# A minibinder against bis(5'-nucleosyl)-tetraphosphatase

## The starting interface

The starting design is a 64-residue minibinder that lays an N-terminal loop and two helices against the asymmetrical bis(5'-nucleosyl)-tetraphosphatase of Actinomycetes. All structures and outcomes here are computed predictions, not laboratory measurements.

Target sequence: MTGGRVGVCDHRGMSECTFCEIVAGRSPSHRVLEDEHTLAFLDIRPASPGHTLVVPRVHARDVWEISQASHGQVADMVHRVAGLLRTALAPDGVNVRHNTGDVAGQDVFHFHVHVIPRWRTGEAGPAGELAHVLRRITGDRPPPAT

Starting binder: MSENAKRYAKPSREENEKILAMNLQWRKATKKAIKEHPDQKEDLESLLSIIEQAIKDLEEVLAQ

Modelled complex:
Amino acid sequence: MTGGRVGVCDHRGMSECTFCEIVAGRSPSHRVLEDEHTLAFLDIRPASPGHTLVVPRVHARDVWEISQASHGQVADMVHRVAGLLRTALAPDGVNVRHNTGDVAGQDVFHFHVHVIPRWRTGEAGPAGELAHVLRRITGDRPPPAT
Amino acid sequence: MSENAKRYAKPSREENEKILAMNLQWRKATKKAIKEHPDQKEDLESLLSIIEQAIKDLEEVLAQ
């Protein structure tokens, strides 16, 4: 077996990359916004209502591998997503972050930016509505603290 | 399954119930936003359609 032979990820994660499969439409996703170069879709395990991921369509592993052009296209889409979420959810703030390397918390090795809406504790925003919804689904058990 | 795949593995039933609750809240907020922001109605209605599909998919999973 030769070193450096073509493998599943030798073409920058095309066949084994979960996000490449989503970009190609071979795995399901809920696409919020998209353009020629980027895709924004719902995180499958959201930290908050509206937690959205933004990815380049062309596979790049991380911030070190992504081209300057693709990075700029992702940043433009992040700006669009944050604006839409602000209007839709009226959050008090938003986290915009990405991680490079497992030691920094990267868990999918296709560059992606998290856009995570946030609310102040104890306000009558979506956090209060979430607690109310959870009580209806789970009976009178209060939701766990986050 | 590789460590990288764990993040995107299927959520548990309990996780799906919490995700459904978040999406129901998001749907309610988006419906309100449509009324309050008529200049953004097309984008917000497209978003609402996506949220509705996510809710439907979760309800189907939870009914199994």
């Amino acid at each position: 077996m030769t070193g450096g032979r073509v493998g599943v990820c030798d073409h920058r994660g095309m066949s084994e990359c979960t996000f490449c499969e989503i970009v190609a439409g071979r795995s399901p996703s809920h696409r919020v916004l998209e353009d020629e170069h980027t895709l924004a879709f719902l995180d499958i395990r959201p930290a908050s209502p509206g937690h959205t991921l933004v990815v380049p369509r062309v596979h790049a592993r991380d911030v070190w591998e992504i081209s300057q052009a693709s990075h700029g296209q992702v940043a433009d889409m992040v700006h669009r997503v944050a604006g839409l979420l602000r209007t839709a959810l009226a959050p008090d703030g938003v986290n915009v972050r990405h991680n490079t390397g497992d030691v920094a918390g990267q868990d999918v090795f296709h560059f992606h930016v998290h856009v995570i809406p946030r609310w102040r504790t104890g306000e009558a925003g979506p956090a209060g509505e979430l607690a109310h919804v959870l009580r209806r689904i789970t009976g009178d058990r209060p939701p766990p603290a986050t | 399954m590789s460590e990288n795949a764990k993040r995107y593995a299927k959520p548990s039933r309990e996780e799906n119930e919490k995700i459904l609750a978040m999406n129901l809240q998001w749907r309610k907020a988006t419906k309100k936003a449509i009324k309050e922001h008529p200049d953004q109605k097309e984008d917000l209605e497209s978003l609402l359609s996506i949220i509705e599909q996510a809710i439907k998919d979760l309800e189907e999973v939870l009914a199994q």

The binder's loop runs along target Arg45, which also pairs with binder Glu15. Helix 1 sets Ile19, Met22 and Trp26 on a largely nonpolar surface that includes target Pro46, Pro49 and Leu89. In the connecting loop, Gln40 hydrogen-bonds to target Thr87, and helix 2 stretches from target Leu84 to His30. Each round alters the incumbent, the best design so far, and replacements carry forward only if the variant ranks higher.

## The contact faces of the helices

Round 1 combines Ala21Gln with Met22His and ranks far lower than the incumbent. Position 21 lets go of target Val133 and Leu134, while His22 keeps target Ser48 and Pro49 but loses Pro46 and Leu130. Both replacements put polar groups against nonpolar side chains, a likely cost that cannot be divided between them.

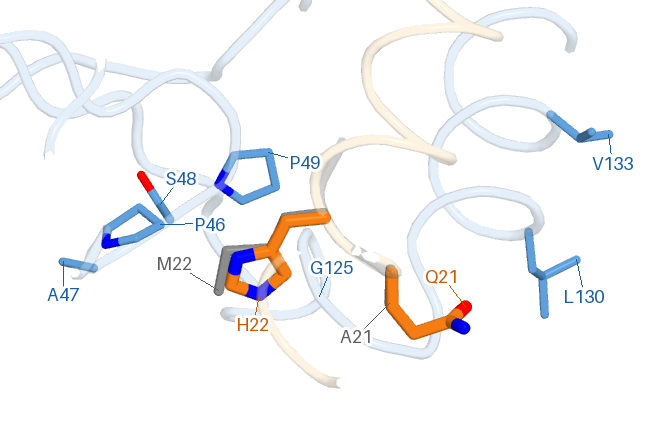
Ala21Gln and Met22His near target Pro46, Pro49, Leu130 and Val133, with old side chains gray, new ones orange and target residues blue. Each close-up shows one of several predicted models, with close polar atoms joined by dashes; the discussion ignores those that don't recur across predictions.

In round 2, Ile19Met alone is expected to reduce affinity sharply. Ile19 rests on target Pro46, whereas the methionine variant cannot be placed reliably. Both residues are hydrophobic, so isoleucine's compact, branched shape probably matters.

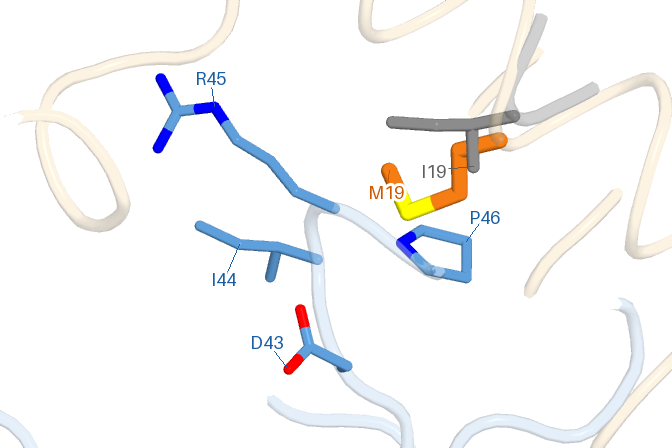
Ile19Met beside target Ile44, Arg45 and Pro46.

Round 3 tries Leu47Val, and the modelled interaction gets weaker. Valine still meets target Leu84, and binder Ile50 picks up target Val32. Being a carbon shorter, valine may fill the space beside Leu84 less well.

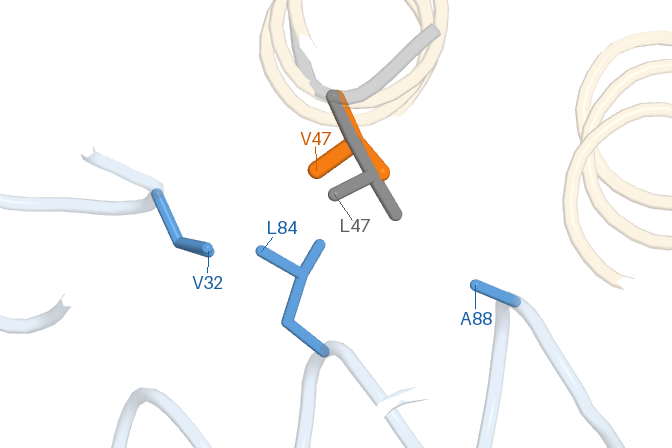
Leu47Val among target Val32, Leu84 and Ala88.

Trp26Thr and Ala33Tyr, paired in round 4, rank much lower. Trp26 spans target Leu42, Gly50, Leu85 and Leu89, and Ala33 lies against target Ala88. The variant has no dependable placement; threonine may leave a hollow, tyrosine may crowd a close approach, or both.

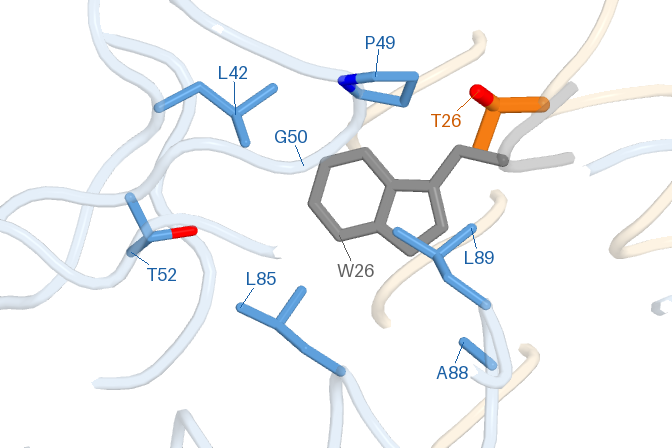
Trp26Thr with target Leu42, Gly50, Leu85 and Leu89.

Round 5 introduces Ile50Glu, which is expected to reduce affinity. Glutamate gains a hydrogen bond to the backbone of target Arg31 but gives up isoleucine's contact with His30, and binder Pro11 leaves target Ile44. The bond presumably does not repay the lost packing and the cost of partly burying a charge.

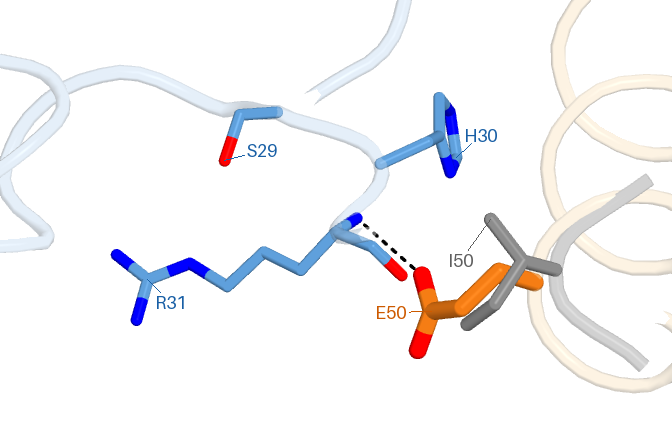
Ile50Glu next to target Ser29, His30 and Arg31.

## The N-terminal loop and the helix flanks

With Arg7His, Ala9Leu and Asp43Tyr in round 6, the modelled interaction gets much weaker. In the incumbent, Arg7 forms salt bridges with target Asp43 and Asp107, the Ala9 backbone bonds to target Arg45, and the binder's own Asp43 grazes target Leu84. Short, mostly neutral histidine is unlikely to keep those bridges, but the variant's position is uncertain and no single cause emerges.

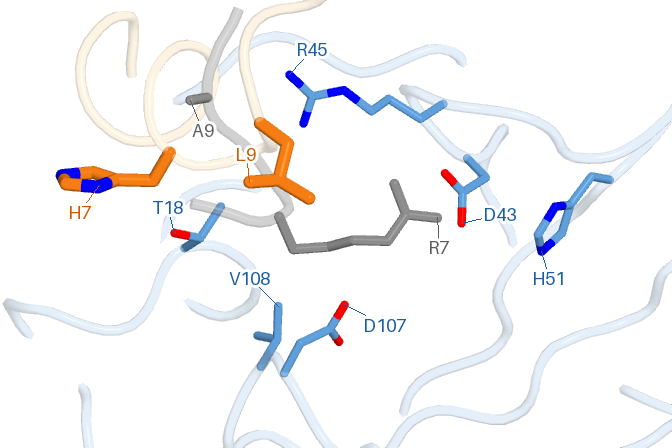
Arg7His and Ala9Leu, overlaid on the earlier pose, near target Asp43, Arg45 and Asp107.

Round 7, Glu15Asn plus Leu47Phe, ranks far lower. No trustworthy arrangement is predicted. Neutral asparagine cannot reproduce the salt bridge from Glu15 to target Arg45, and phenylalanine may be too bulky for leucine's place against target Leu84.

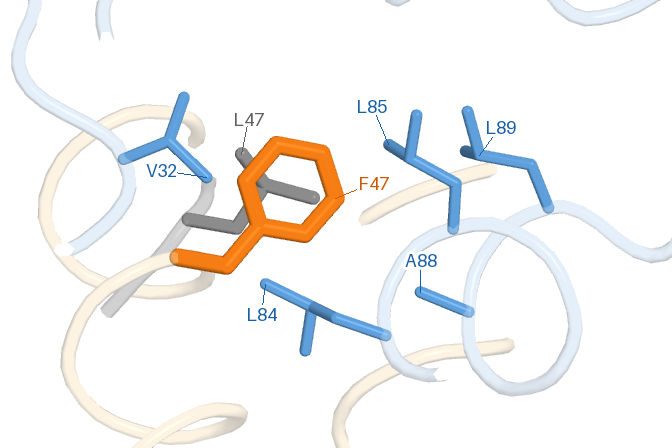
Leu47Phe facing target Val32, Leu84, Leu85 and Ala88.

Asn4Phe and Ala54His make up round 8 and rank lower. Position 4 trades a glancing contact with target Asp107 for one with Val108. His54 keeps target His30 and adds Leu42, while binder Leu47 gains target Val32. These added contacts do not explain the decline.

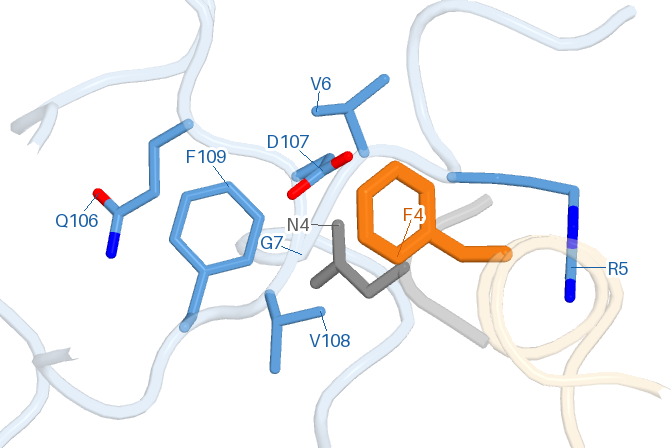
Asn4Phe near target Asp107, Val108 and Phe109.

Round 9 makes the single replacement Asp43Phe, and a large reduction in affinity is expected. The binder's aspartate only skims target Leu84, yet with phenylalanine the complex is no longer well defined. An aromatic ring seems unsuitable here, which would also fit the tyrosine of round 6.

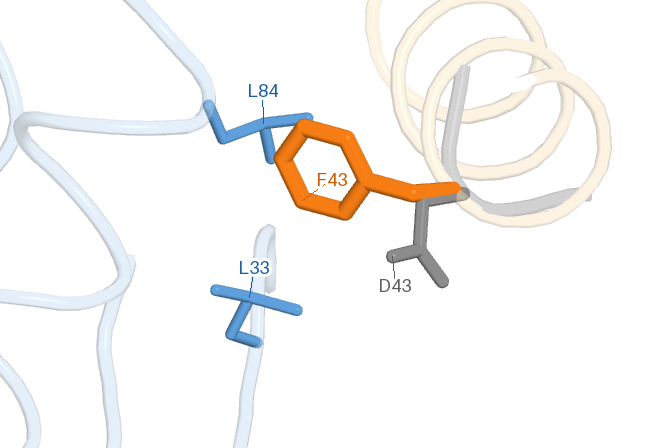
Asp43Phe, overlaid on the earlier pose, beside target Leu33 and Leu84.

In round 10, Pro11Glu and Ala21Ile leave the ranking about the same. Position 11 exchanges packing on target Ile44 for a salt bridge with Arg45, and Ile21 extends from target Val133 and Leu134 to Leu130 and Ile137. Losses may offset these gains: binder Tyr8 leaves target Thr18, and Ala9 drops its backbone bond to target Arg45. Neither replacement is kept.

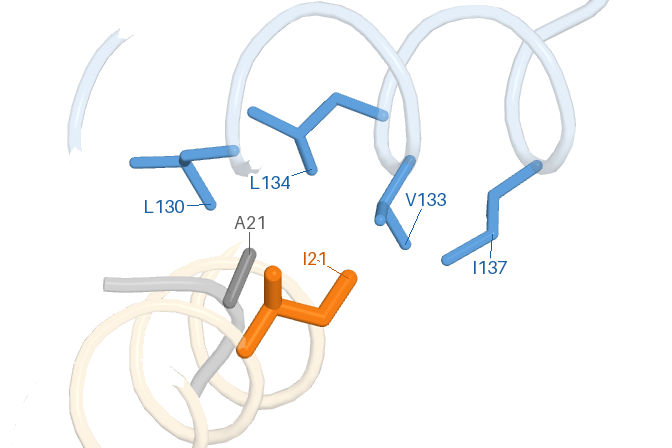
Ala21Ile against target Leu130, Val133, Leu134 and Ile137.

## Helix 2 around target His30

Round 11 pairs Ala54Val with Asp57Gln, and the modelled interaction weakens greatly. Both positions retain their contacts with target His30, but binder Gln53 loses that residue and Pro11 loses target Ile44. New contacts with target Leu130 and Thr87 appear elsewhere. Branched valine may disturb the seating of helix 2, though the contacts hardly account for so large a drop.

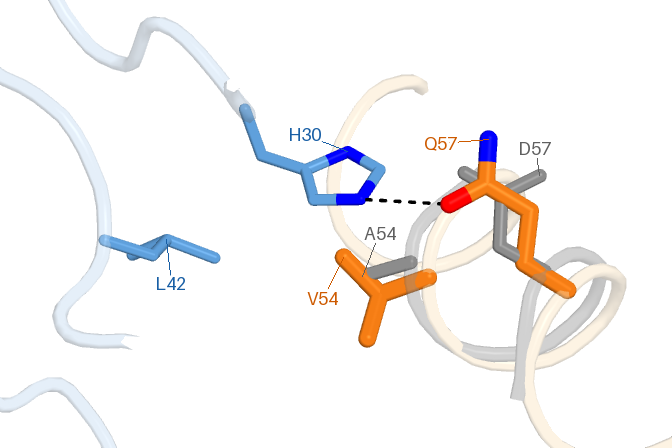
Ala54Val and Asp57Gln with target His30 and Leu42.

Ala9Gly, Glu15Asn and Asp57Phe rank far lower in round 12. The variant lacks a reliable placement. It removes the groups that pair with target Arg45 and hydrogen-bond to target His30, and glycine may loosen the loop; any of these could contribute.

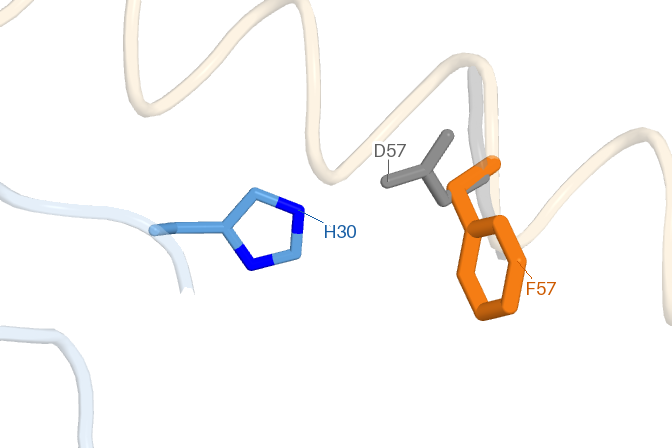
Asp57Phe, overlaid on the earlier pose, beside target His30.

Round 13 brings Ser2Ile, Tyr8Pro and Ile50Ala, ranks higher and becomes the incumbent. Position 2 has no lasting contact before or after, and Pro8 merely brushes target Arg45 where tyrosine covered Thr18, Phe19 and Ile44. Ala50 keeps target His30 and swaps Arg31 for Val32 and Leu42.

Elsewhere, binder Asp43 gains target Leu33 and a salt bridge with Arg80, and binder Ala33 reaches target Thr87. The links from Ala9 to target Arg45 and from Lys28 to target Glu129 disappear. The smaller residue at 50 plausibly lets helix 2 settle closer, although its effect is not isolated.

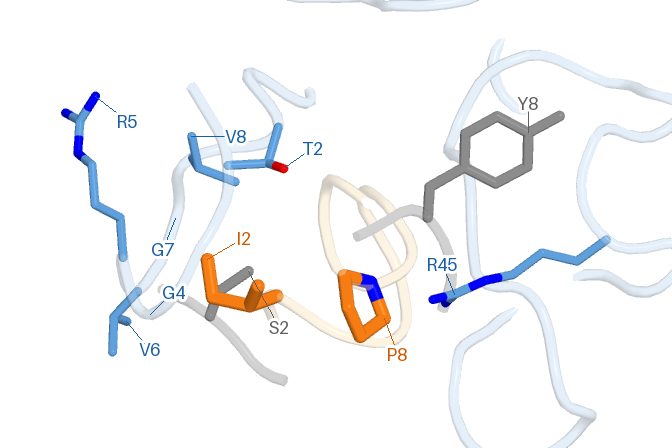
Tyr8Pro and Ser2Ile, with the old binder overlaid on the new pose, near target Arg5, Val6 and Arg45.

In round 14, Gln25Arg, Gln40Asn and Ala50Leu are expected to reduce affinity greatly. The incumbent's Gln25 hardly reaches target Glu129, its Gln40 bonds to target Thr87, and its Ala50 nestles among target His30, Val32 and Leu42. Leucine could overfill that site, but with three replacements and an uncertain placement this remains a guess.

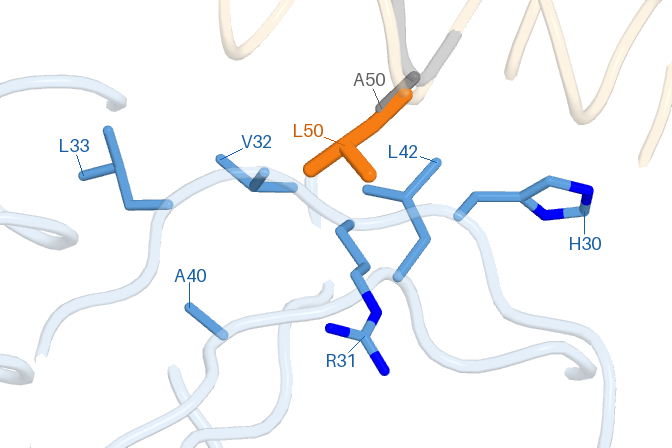
Ala50Leu, overlaid on the earlier pose, among target His30, Val32 and Leu42.

## The binder's loops

Round 15 tests Ala9Thr, Gln40Thr and Ser46Ile, which together rank much lower. Thr9 regains a backbone bond to target Arg45. However, the hydrogen bonds from Gln40 to target Thr87 and from Ser46 to the backbone of target Val32 give way to faint contacts, and binder Lys18 leaves target Leu134. Isoleucine has no hydroxyl to offer that backbone, which may be part of the cost.

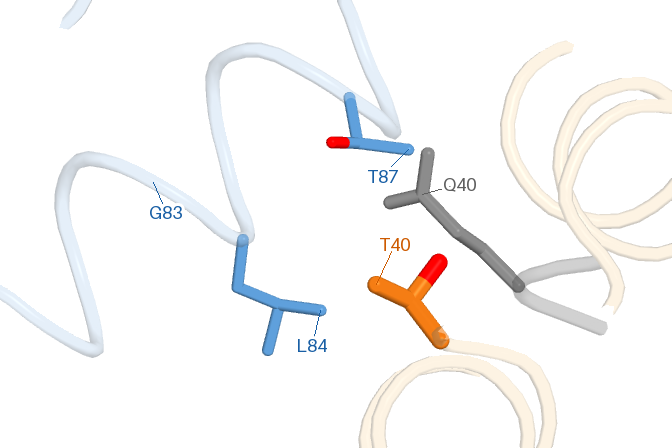
Gln40Thr near target Gly83, Leu84 and Thr87.

With Gln40Phe in round 16, the modelled interaction is essentially unchanged, and the incumbent stays. The hydrogen bond to target Thr87 is lost again. The binder shifts, moving Lys18 from target Leu134 to Leu130 and bringing Gln25 onto target Leu134 and Thr138. The bond thus looks dispensable, and its loss alone is unlikely to explain round 15.

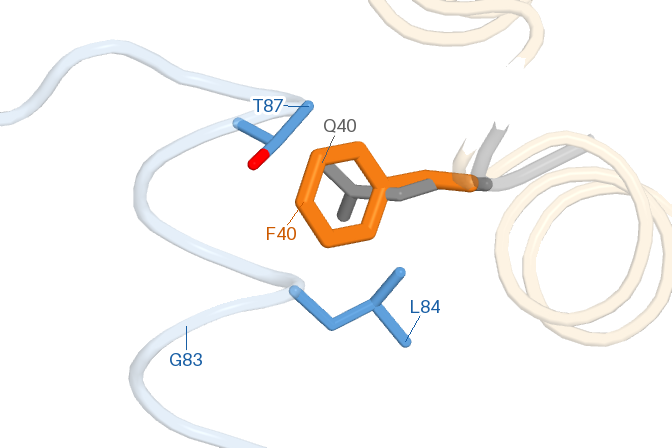
Gln40Phe near target Gly83, Leu84 and Thr87.

Round 17 applies the reversal Pro8Tyr and ranks about level, so proline remains. In a shifted pose, tyrosine contacts target Phe19, Ile44, Leu53 and Val108, while binder Lys6 and Arg7 bond to target Arg45 and Asp43, respectively. The extra contacts bring no evident advantage, suggesting that proline is not the main source of the gain in round 13.

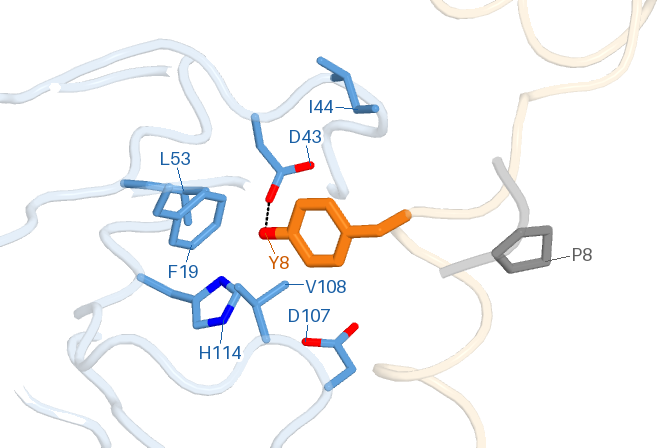
Pro8Tyr, with the old binder overlaid on the new pose, among target Phe19, Ile44, Leu53 and Val108.

## The middle of helix 1

Gln25Ala and Ala54Gly, in round 18, are expected to enhance affinity, and both carry forward. Where glutamine only grazed target Glu129, Ala25 sits on Ile137, while Gly54 retains little contact with target His30. As the binder shifts, Lys18 moves from target Leu134 to Leu130, Lys28 meets target Thr138, and Leu44 leaves target Ala88. Less bulk may let the helices seat better, but neither replacement can be credited alone.

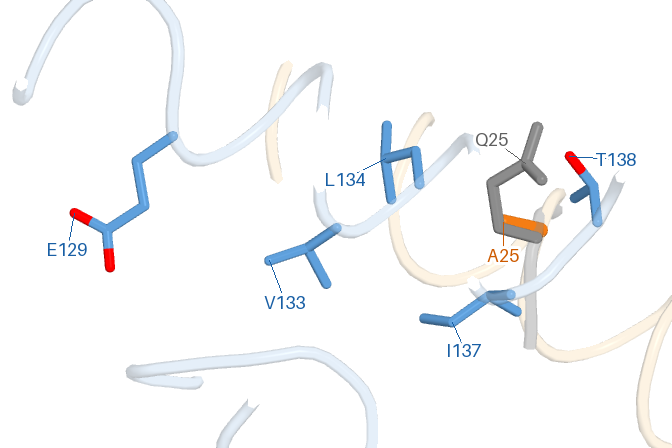
Gln25Ala with target Glu129, Leu134, Ile137 and Thr138.

Round 19 makes Trp26Met; the modelled interaction gets stronger and the replacement is kept. Methionine holds target Leu89 and adds Pro49, giving up Leu42, Gly50 and Leu85. The pose adjusts, returning binder Leu44 to target Ala88. A flexible hydrophobic chain may fit better than the rigid ring while offering reach that the threonine of round 4 lacks.

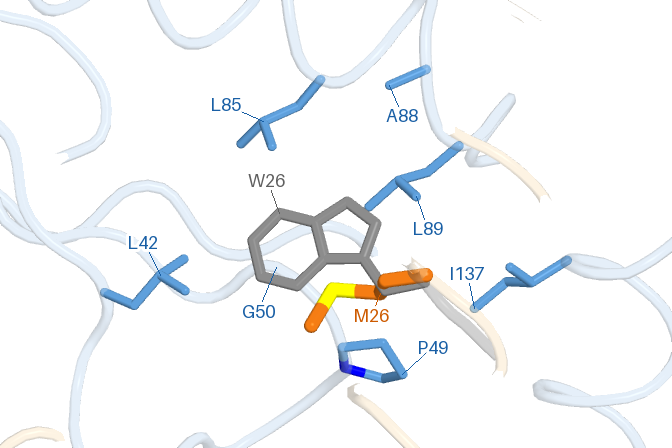
Trp26Met among target Leu42, Pro49, Leu85 and Leu89.

## The interface as a whole

The best design is that of round 19, which ranks far higher than the start. It carries Ser2Ile, Tyr8Pro, Gln25Ala, Trp26Met, Ile50Ala and Ala54Gly, and its interface is predicted with confidence.

Final binder: MIENAKRPAKPSREENEKILAMNLAMRKATKKAIKEHPDQKEDLESLLSAIEQGIKDLEEVLAQ

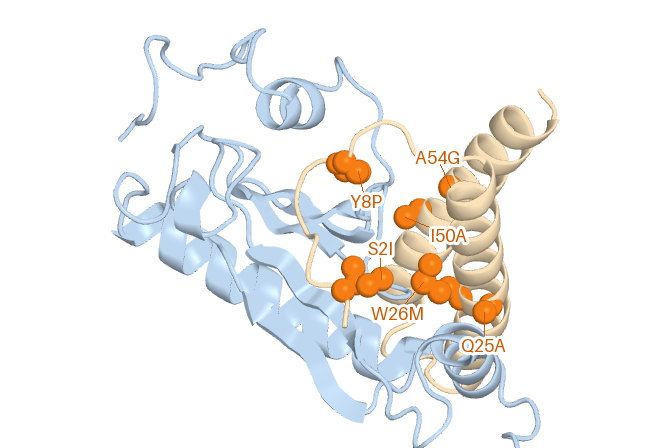
The final complex, with the target pale blue, the binder pale orange and side chains that differ from the start as orange spheres.

On helix 1, the predictions favor hydrophobic side chains of particular shapes: branched Ile19 on target Pro46, and flexible Met26 on target Pro49 and Leu89. Combined replacements give less direct support to Met22 against target Pro46, Pro49 and Leu130, a small Ala25 against target Leu134 and Ile137, and an acidic Glu15 opposite target Arg45.

On helix 2, they favor leucine at 47 against target Val32 and Leu84, and aspartate at 43 near target Arg80. Small residues at 50 and 54 appear to suit the surface around target His30, though neither is tested alone. Polar Ser46 and Asp57 supply hydrogen bonds to the target's Val32 backbone and His30, respectively. Loop positions 8 and 40 tolerate some variation.

The predictions disfavor methionine at 19, an aromatic ring at 43, valine at 47 and glutamate at 50. Less certainly, they argue against polar residues on the nonpolar face of helix 1 and added bulk near target His30. Overall, they favor side chains sized to let both helices lie snugly on the target over those that simply add contacts.